The surface covered by the binder was formed mainly by short stretches of helix and their adjoining loops, where acidic and basic side chains lay among leucines and a methionine. It belonged to a bacterial DUF134 domain-containing protein, and the binder was a nanobody (VHH) of 126 residues.

Target sequence: MTKLQQIPLFQDELEAMRLCDGEELTQDDAGKNMGVSRGTVQRLLAVGRKKMVRALTEGKALIIKNEQ

Starting nanobody: QVQLVESGGGSVQAGGSLRLSCAASGNTSSIDLVGWFRQAPGKEREGVAALRKLTGYRYYADSVKGRFTVSLDNAKNTVYLQMNSLKPEDTALYYCAAVLKKRGVIWNRPSDYDYWGQGTQVTVSA

Computed backbone of the complex, before any changes:
Amino acid sequence: MTKLQQIPLFQDELEAMRLCDGEELTQDDAGKNMGVSRGTVQRLLAVGRKKMVRALTEGKALIIKNEQ
Amino acid sequence: QVQLVESGGGSVQAGGSLRLSCAASGNTSSIDLVGWFRQAPGKEREGVAALRKLTGYRYYADSVKGRFTVSLDNAKNTVYLQMNSLKPEDTALYYCAAVLKKRGVIWNRPSDYDYWGQGTQVTVSA
């Protein structure tokens, strides 16, 4: 195990960021792709981005976790 | 060069289960999205499920959500489609398809996929 504390980053959070932040899709288009509402994409982005910032600023490891 | 080989098709009664396999070989390190498509006679090929290897995210058509599961065995370079609670309308020729890592791919759009298998038949009787 690493010496760092771990933050779980779920697969749907990562995919939402890949689509919106990586490929620059709108949240609506990302939602259509992922089969979820735009509001769900918005929540996934908010949570995922916060985890990314916390890992970097607090010296913690991001661990990609399997989701549904 | 990537080769995809499907297996696991067959005949089953409604309510039954089948598991399809898609074994990938060749230069597979650049594959990022593996999708399952199906085509019934007289109908267009439609997306069923897909797996984004980079993120692990699994995509599903609304018609199969809760009944089908896509998964990956990295050691065998094989993607599976577990099909439960099968219905007669699931009868189709099922194809595995793959996309090399690139931008702008829509998971259920057949024209975005670079490599295709020859298909495996699934027949669900009432």
């Amino acid at each position: 195990m690493t010496k760092l504390q771990q933050i779980p980053l779920f697969q749907d959070e990562l995919e939402a960021m890949r689509l919106c932040d990586g490929e620059e899709l709108t949240q609506d288009d990302a939602g259509k792709n992922m089969g979820v509402s735009r509001g769900t994409v918005q929540r996934l982005l908010a949570v995922g981005r916060k985890k990314m910032v916390r890992a970097l600023t607090e010296g913690k490891a991001l661990i990609i976790k399997n989701e549904q | 060069q990537v080769q995809l080989v499907e297996s696991g098709g067959g005949s089953v009664q409604a309510g039954g289960s089948l598991r399809l396999s898609c074994a990938a070989s060749g230069n597979t390190s650049s594959i990022d999205l593996v999708g399952w498509f199906r085509q019934a006679p007289g109908k267009e090929r439609e997306g069923v499920a897909a797996l984004r290897k980079l993120t692990g995210y699994r995509y599903y058509a609304d018609s199969v959500k809760g009944r089908f599961t896509v998964s990956l065995d990295n050691a065998k370079n094989t993607v599976y489609l577990q099909m439960n609670s099968l219905k007669p309308e699931d009868t189709a020729l099922y194809y595995c398809a793959a996309v090399l890592k690139k931008r702008g791919v829509i998971w259920n759009r057949p024209s975005d996929y670079d490599y295709w298998g020859q298909g495996t038949q699934v027949t669900v009787s009432a």

Residues are numbered sequentially along each chain, without an antibody numbering scheme. All structures and outcomes here came from computed predictions, and no affinity was measured.

At the outset, the nanobody's CDR2 loop gathered around the target's Glu15, which paired with Arg52 and accepted hydrogen bonds from Thr55 and Tyr59. Beside them, Tyr57 lay across the target's Asp12, Glu15 and Met34. From CDR3, Arg103 and Gly104 reached the target's Glu23, and Trp107 bonded to the backbone of its Asn33. Each step made one or more replacements in the baseline, the best design up to that point.

With Arg52Trp in place, predicted binding fell far below the baseline. The arginine had formed a salt bridge with the target's Glu15, while lying against the like-charged Arg18. A neutral indole could not preserve that bridge, a possible reason for the loss in this setting, but the variant had no reliable pose to inspect.

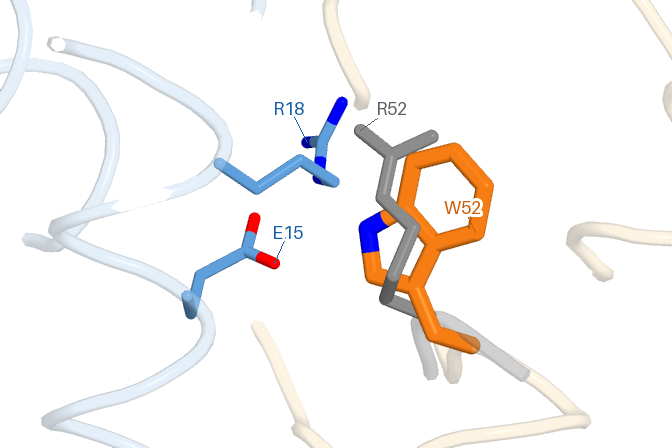
Arg52Trp near the target's Glu15 and Arg18, with the old side chain gray, the new one orange and target residues blue. Throughout, dashed lines are the polar contacts of just the one model drawn; the discussion ignores those that don't recur across predictions.

Arg52Gly, Tyr57Lys, Tyr59Asp and Gly104Asp, applied together, yielded a much looser predicted binder. The set removed several partners of the target's Glu15 and put carboxylates at positions that had faced Glu15 and Glu23. Lost packing and charge repulsion were both plausible, though no dependable complex emerged and no single replacement could be blamed.

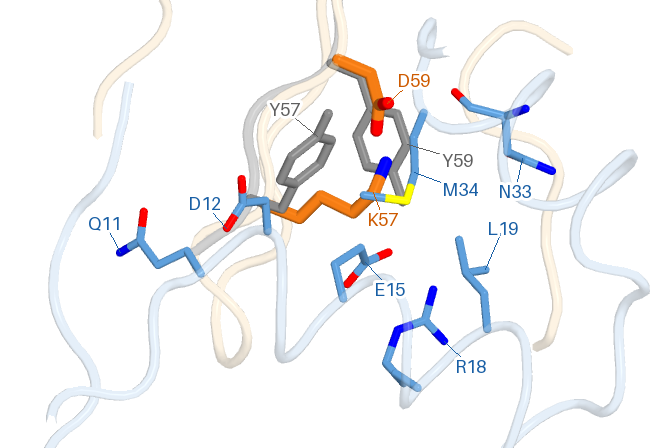
Tyr57Lys and Tyr59Asp laid onto the earlier pose, near the target's Asp12, Glu15, Asn33 and Met34.

The next change was Gly56Phe, and the computed outcome was a steep decline. The glycine in CDR2 had only grazed the target's Gln11, and the variant's placement was uncertain. Glycine permits tight turns and takes little room, so the ring may have strained or crowded the loop.

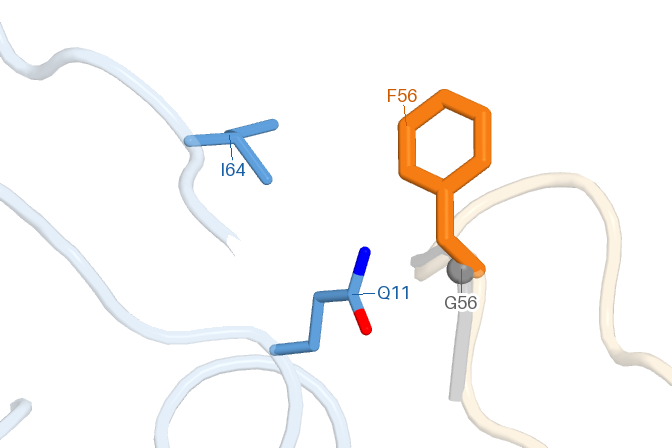
Gly56Phe beside the target's Gln11 and Ile64.

The Thr55Ser variant was expected to bind less tightly than the baseline. Threonine had packed against the target's Leu14, Glu15 and Arg18 and hydrogen-bonded to Glu15. Serine retained the Leu14 contact and made a backbone hydrogen bond to Gln11, which the binder's Tyr57 now also touched, but it lost Glu15 and Arg18. The methyl group apparently both filled space and helped aim the hydroxyl.

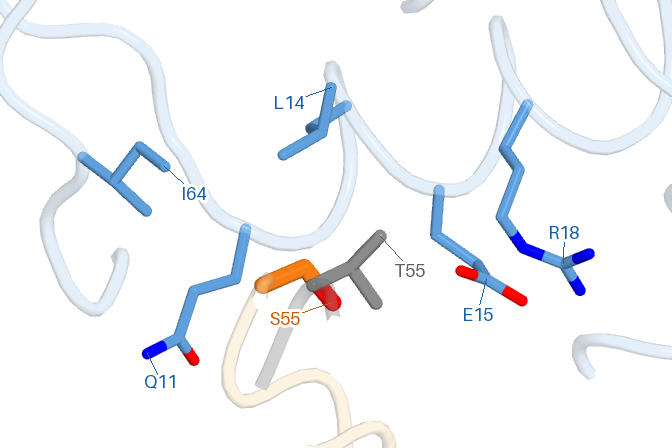
Thr55Ser among the target's Gln11, Leu14, Glu15 and Arg18.

For Leu54Met, Tyr59Phe, Lys102Arg and Gly104Leu together, the prediction flagged a large loss of affinity. Leu54 and Lys102 had been marginal to the interface, whereas Tyr59 had hydrogen-bonded to the target's Glu15 and the Gly104 backbone to its Glu23. Removing the phenolic hydroxyl or burdening the glycine position could have mattered, but without a credible pose the causes remained unresolved.

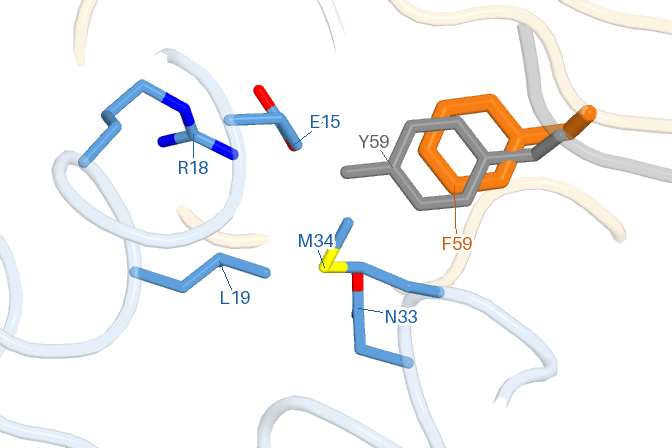
Tyr59Phe near the target's Glu15, Asn33 and Met34.

Once Tyr57Asn was introduced, binding was expected to drop sharply. Besides its packing, the tyrosine had made a hydrogen bond to the backbone of the target's Met34. Asparagine is also polar but probably lacked the necessary reach and flat surface, and the variant found no convincing position.

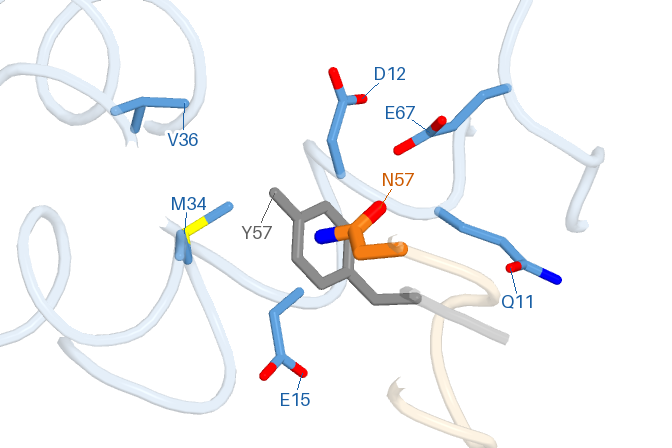
Tyr57Asn with the target's Asp12, Glu15 and Met34.

Gly56Lys yielded a far weaker binder in the prediction. As with phenylalanine, the light touch on the target's Gln11 gave way to an unresolved complex. The similar result for a rigid ring and a flexible charged chain suggested that the loop needed glycine's small size or backbone freedom.

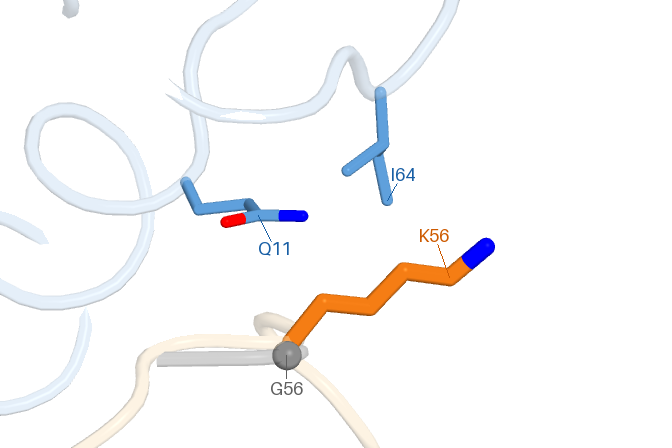
Gly56Lys beside the target's Gln11 and Ile64.

A change was then made in CDR3, Ile106Thr, and the predicted outcome was an improvement. Both side chains merely brushed the target's Asn33, so the contacts did not explain the gain. A smaller, more polar residue may have suited this rim position. The variant became the baseline.

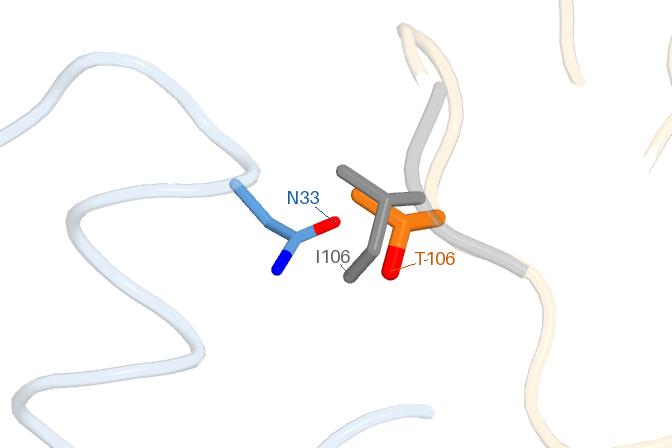
Ile106Thr next to the target's Asn33.

The variant combining Arg52Trp, Lys53Arg, Tyr59Lys and Arg103Pro was expected to bind more tightly than the baseline. Position 52 gave up its salt bridge and its close approach to the target's Arg18, and the tryptophan packed against Glu15, Asn33 and Met34 and hydrogen-bonded to Asn33. Lys59 left those same residues, which Tyr59 had covered, for the target's Gly35 and its backbone. Position 53 had no persistent contact before or after, and Pro103 relinquished the arginine's hold on the target's Gly22 and Glu23.

Elsewhere, the binder's Asp32 gained a salt bridge to Arg18, Tyr57 reached Gln11, and Val105 made a backbone hydrogen bond to Asn33. Gly104 lost its bond to Glu23 and Trp107 its original bond to Asn33, although the main chains of the latter pair were linked in the new arrangement. Since Arg52Trp had fared badly alone, its effect evidently depended on context; perhaps removing Tyr59 made room for the indole. All four replacements were carried forward, with none individually credited.

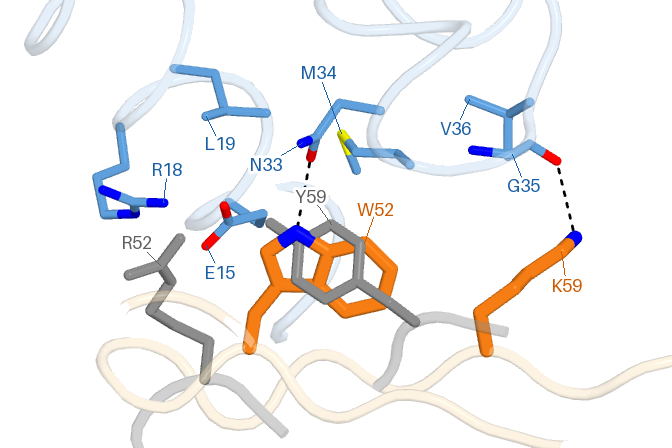
Arg52Trp and Tyr59Lys near the target's Glu15, Asn33, Met34 and Gly35.

Tyr57Thr was flagged for a large predicted loss of affinity. The tyrosine by then stretched across the target's Gln11, Asp12, Glu15 and Met34. Threonine offered a hydroxyl on a much shorter stem, presumably unable to span that surface, and no trustworthy pose was obtained.

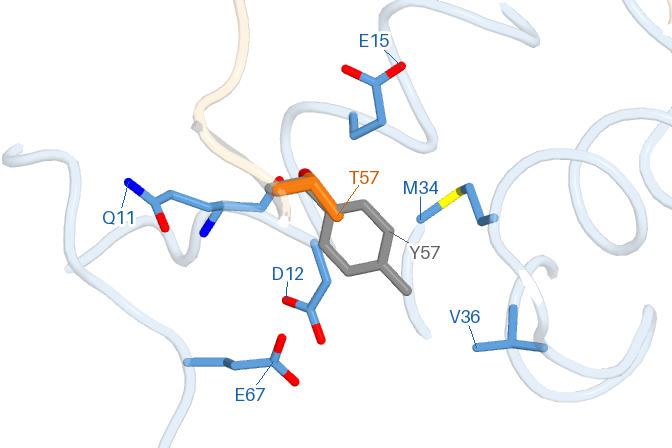
Tyr57Thr laid onto the earlier pose, near the target's Gln11, Asp12, Glu15 and Met34.

With Trp52Lys, computed binding decreased greatly. Lysine restored a salt bridge to the target's Glu15 and kept the hydrogen bond to Asn33, but it lost the packing on Asn33 and Met34 and brought positive charge close to Arg18. The binder's Tyr57 picked up Glu67, while Thr55 left Arg18 and Trp107 lost its main-chain bond to Asn33. In this background, an ion pair seemed a poor substitute for the broad indole.

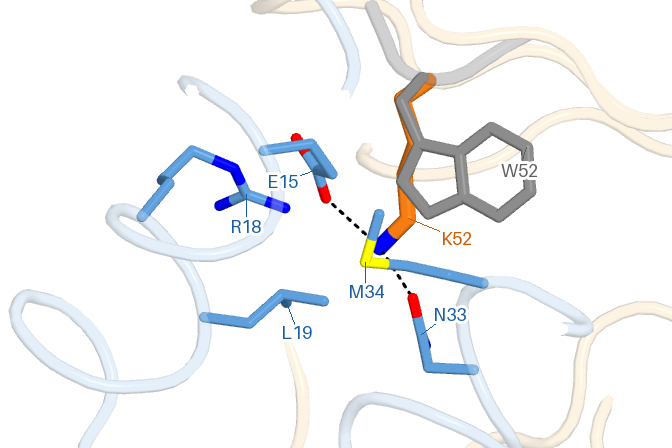
Trp52Lys among the target's Glu15, Arg18, Asn33 and Met34.

Tyr57Trp yielded a looser predicted binder. The new ring covered the same target residues as tyrosine but made no hydrogen bond to the Met34 backbone, and the binder's Trp52 stopped packing against Asn33. The decline was milder than with asparagine or threonine, suggesting that an aromatic face supplied much of what was needed and the phenolic hydroxyl completed the fit.

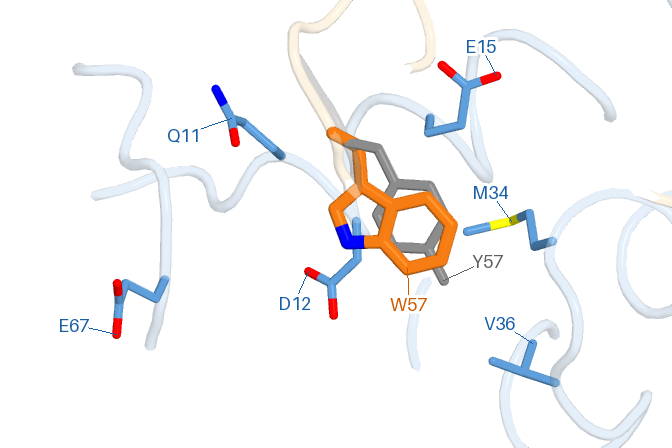
Tyr57Trp against the target's Gln11, Asp12, Glu15 and Met34.

The following change was Gly104Asn, and the modelled outcome was an improvement. Glycine no longer had a lasting contact, and asparagine only skimmed the target's Leu25 and Asp29. Its neighbor Pro103, however, now packed against the target's Glu23 and Leu25 and made a backbone hydrogen bond to Asn33. The benefit probably came from reseating CDR3, which seemed to outweigh losing the binder's Asp32 bridge to Arg18, the packing of Thr55 on Arg18 and that of Trp52 on Asn33. Asn104 joined the baseline.

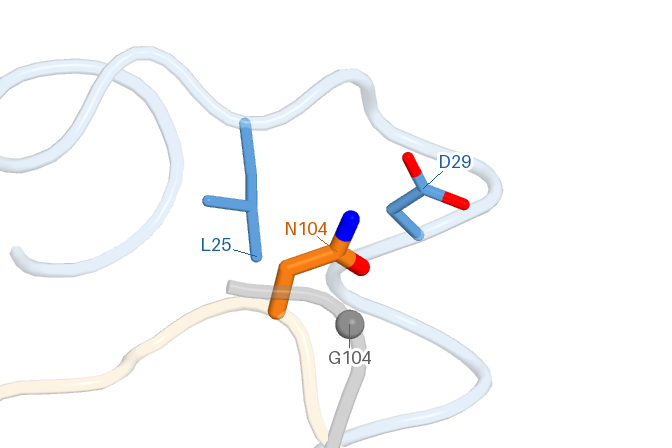
Gly104Asn near the target's Leu25 and Asp29.

The variant carrying Trp52Phe, Tyr57Phe, Arg58Tyr and Pro103Tyr was expected to bind much less tightly. Phe52 touched the target's Glu15 and Asn33 but lost Met34 and the hydrogen bond to Asn33, while Phe57 kept its packing without the bond to the Met34 backbone. Tyr103 retained only Leu25, and the binder's Lys59 and Trp107 let go of Gly35 and Asn33, respectively.

There were gains as well: Phe57 and Tyr58 reached the target's Gln68, Thr55 regained Arg18, Lys101 paired with Glu23, and the Asn104 backbone bonded to Asn33. These apparently could not offset the weakened hold on the segment from Asn33 to Gly35, though each replacement's share was unknown.

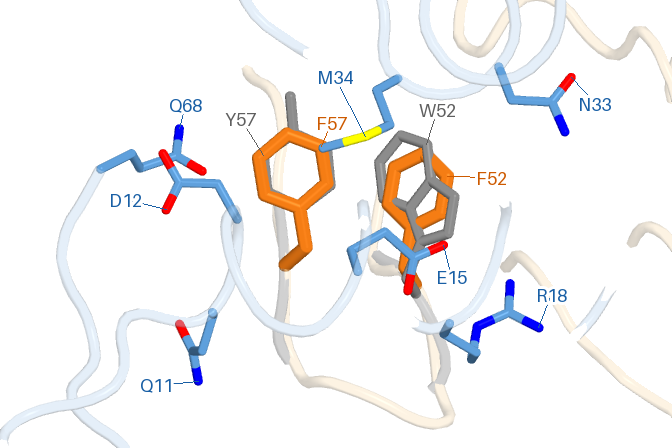
Trp52Phe and Tyr57Phe near the target's Glu15, Asn33, Met34 and Gln68.

For Thr55Tyr, the prediction signalled a severe loss of affinity. Threonine had fitted against the target's Leu14 and hydrogen-bonded to Glu15, whereas the variant could not be placed with assurance. Taken with the serine result, this suggested a snug site that serine underfilled and tyrosine overfilled.

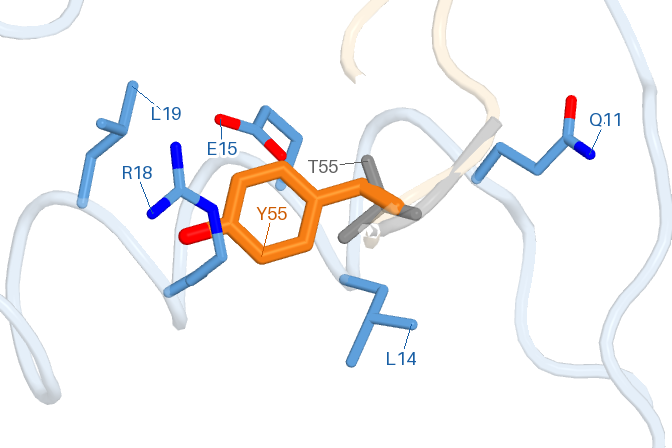
Thr55Tyr laid onto the earlier pose, near the target's Leu14, Glu15 and Arg18.

Once Tyr57Arg was made, expected binding fell far short of the baseline. A positive charge might have complemented the target's Asp12 and Glu15, against which the tyrosine had rested, yet no well-defined complex resulted. Ring shape seemed to matter more here than opposite charge.

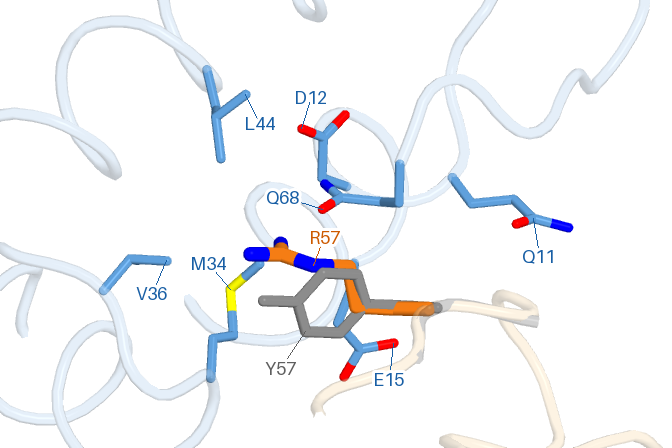
Tyr57Arg laid onto the earlier pose, near the target's Asp12, Glu15 and Met34.

Tyr57Gly yielded a much looser computed binder. It removed both the ring covering the target's helix and the hydroxyl available to the Met34 backbone, and may also have made CDR2 more flexible. The pose was again indeterminate.

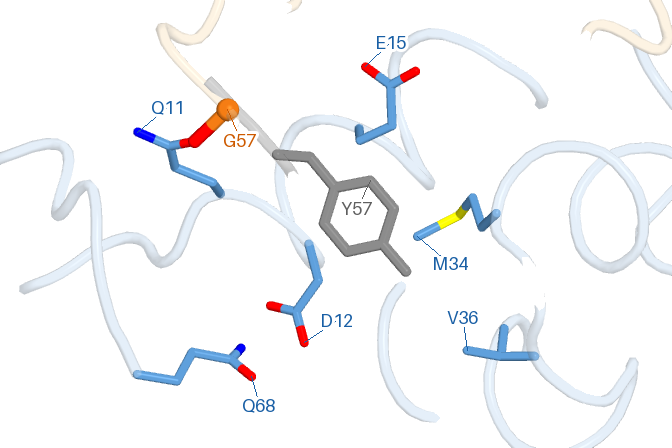
Tyr57Gly near the target's Gln11, Asp12, Glu15 and Met34.

Another change was Thr106Asp, and the predicted outcome was a steep decline. Threonine had lightly touched the target's Lys32 and Asn33, but aspartate held neither, despite the lysine's opposite charge. The binder's Pro103 and Trp107 lost their backbone bonds to Asn33, and Pro103 also left Glu23. Renewed packing of Thr55 on Arg18 and a Lys101 salt bridge to Glu23 did not compensate. The carboxylate probably unsettled CDR3 where neutral side chains had been accommodated.

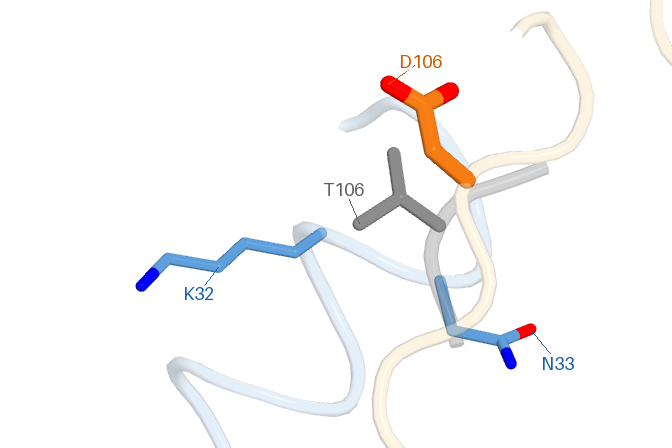
Thr106Asp beside the target's Lys32 and Asn33.

The best design overall carried Arg52Trp, Lys53Arg, Tyr59Lys, Arg103Pro, Gly104Asn and Ile106Thr. It was predicted to bind far better than the starting nanobody, with a confidently modelled interface.

Its sequence was: QVQLVESGGGSVQAGGSLRLSCAASGNTSSIDLVGWFRQAPGKEREGVAALWRLTGYRKYADSVKGRFTVSLDNAKNTVYLQMNSLKPEDTALYYCAAVLKKPNVTWNRPSDYDYWGQGTQVTVSA

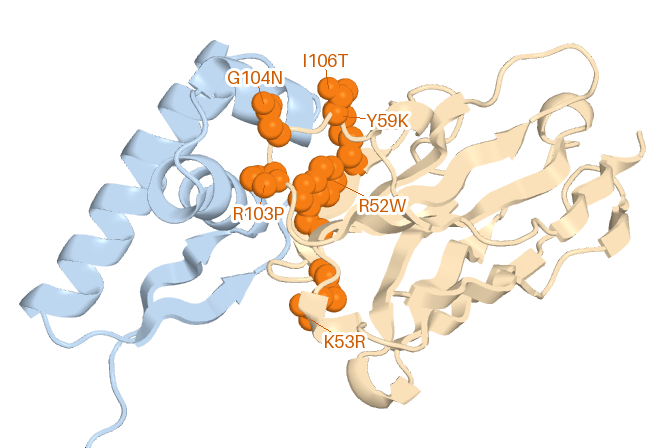
The whole final complex, with the target pale blue, the binder pale orange and side chains that differ from the start as orange spheres.

The predictions favored a binder that covered the target's helix around Glu15 while hydrogen-bonding to the segment from Asn33 to Gly35. In CDR2, that meant tyrosine at 57 for its ring and its bond to the Met34 backbone, compact threonine at 55 against Leu14 and Glu15, and glycine at 56, with Leu54 resting on Arg18. Tryptophan at 52 was favored only in the design that also placed lysine at 59 and proline at 103. In CDR3, the preferred arrangement set Pro103 against Glu23 and Leu25, bonded the backbones of Pro103 and Trp107 to Asn33, and had small, neutral polar residues at 104 and 106.

The predictions disfavored large side chains at 55 or 56, trimming Thr55 to serine, any tested substitute for Tyr57, and an acid at 106. Opposite charge alone was a poor guide at 52, 57 and 106, where close packing and well-placed hydrogen bonds appeared to count for more.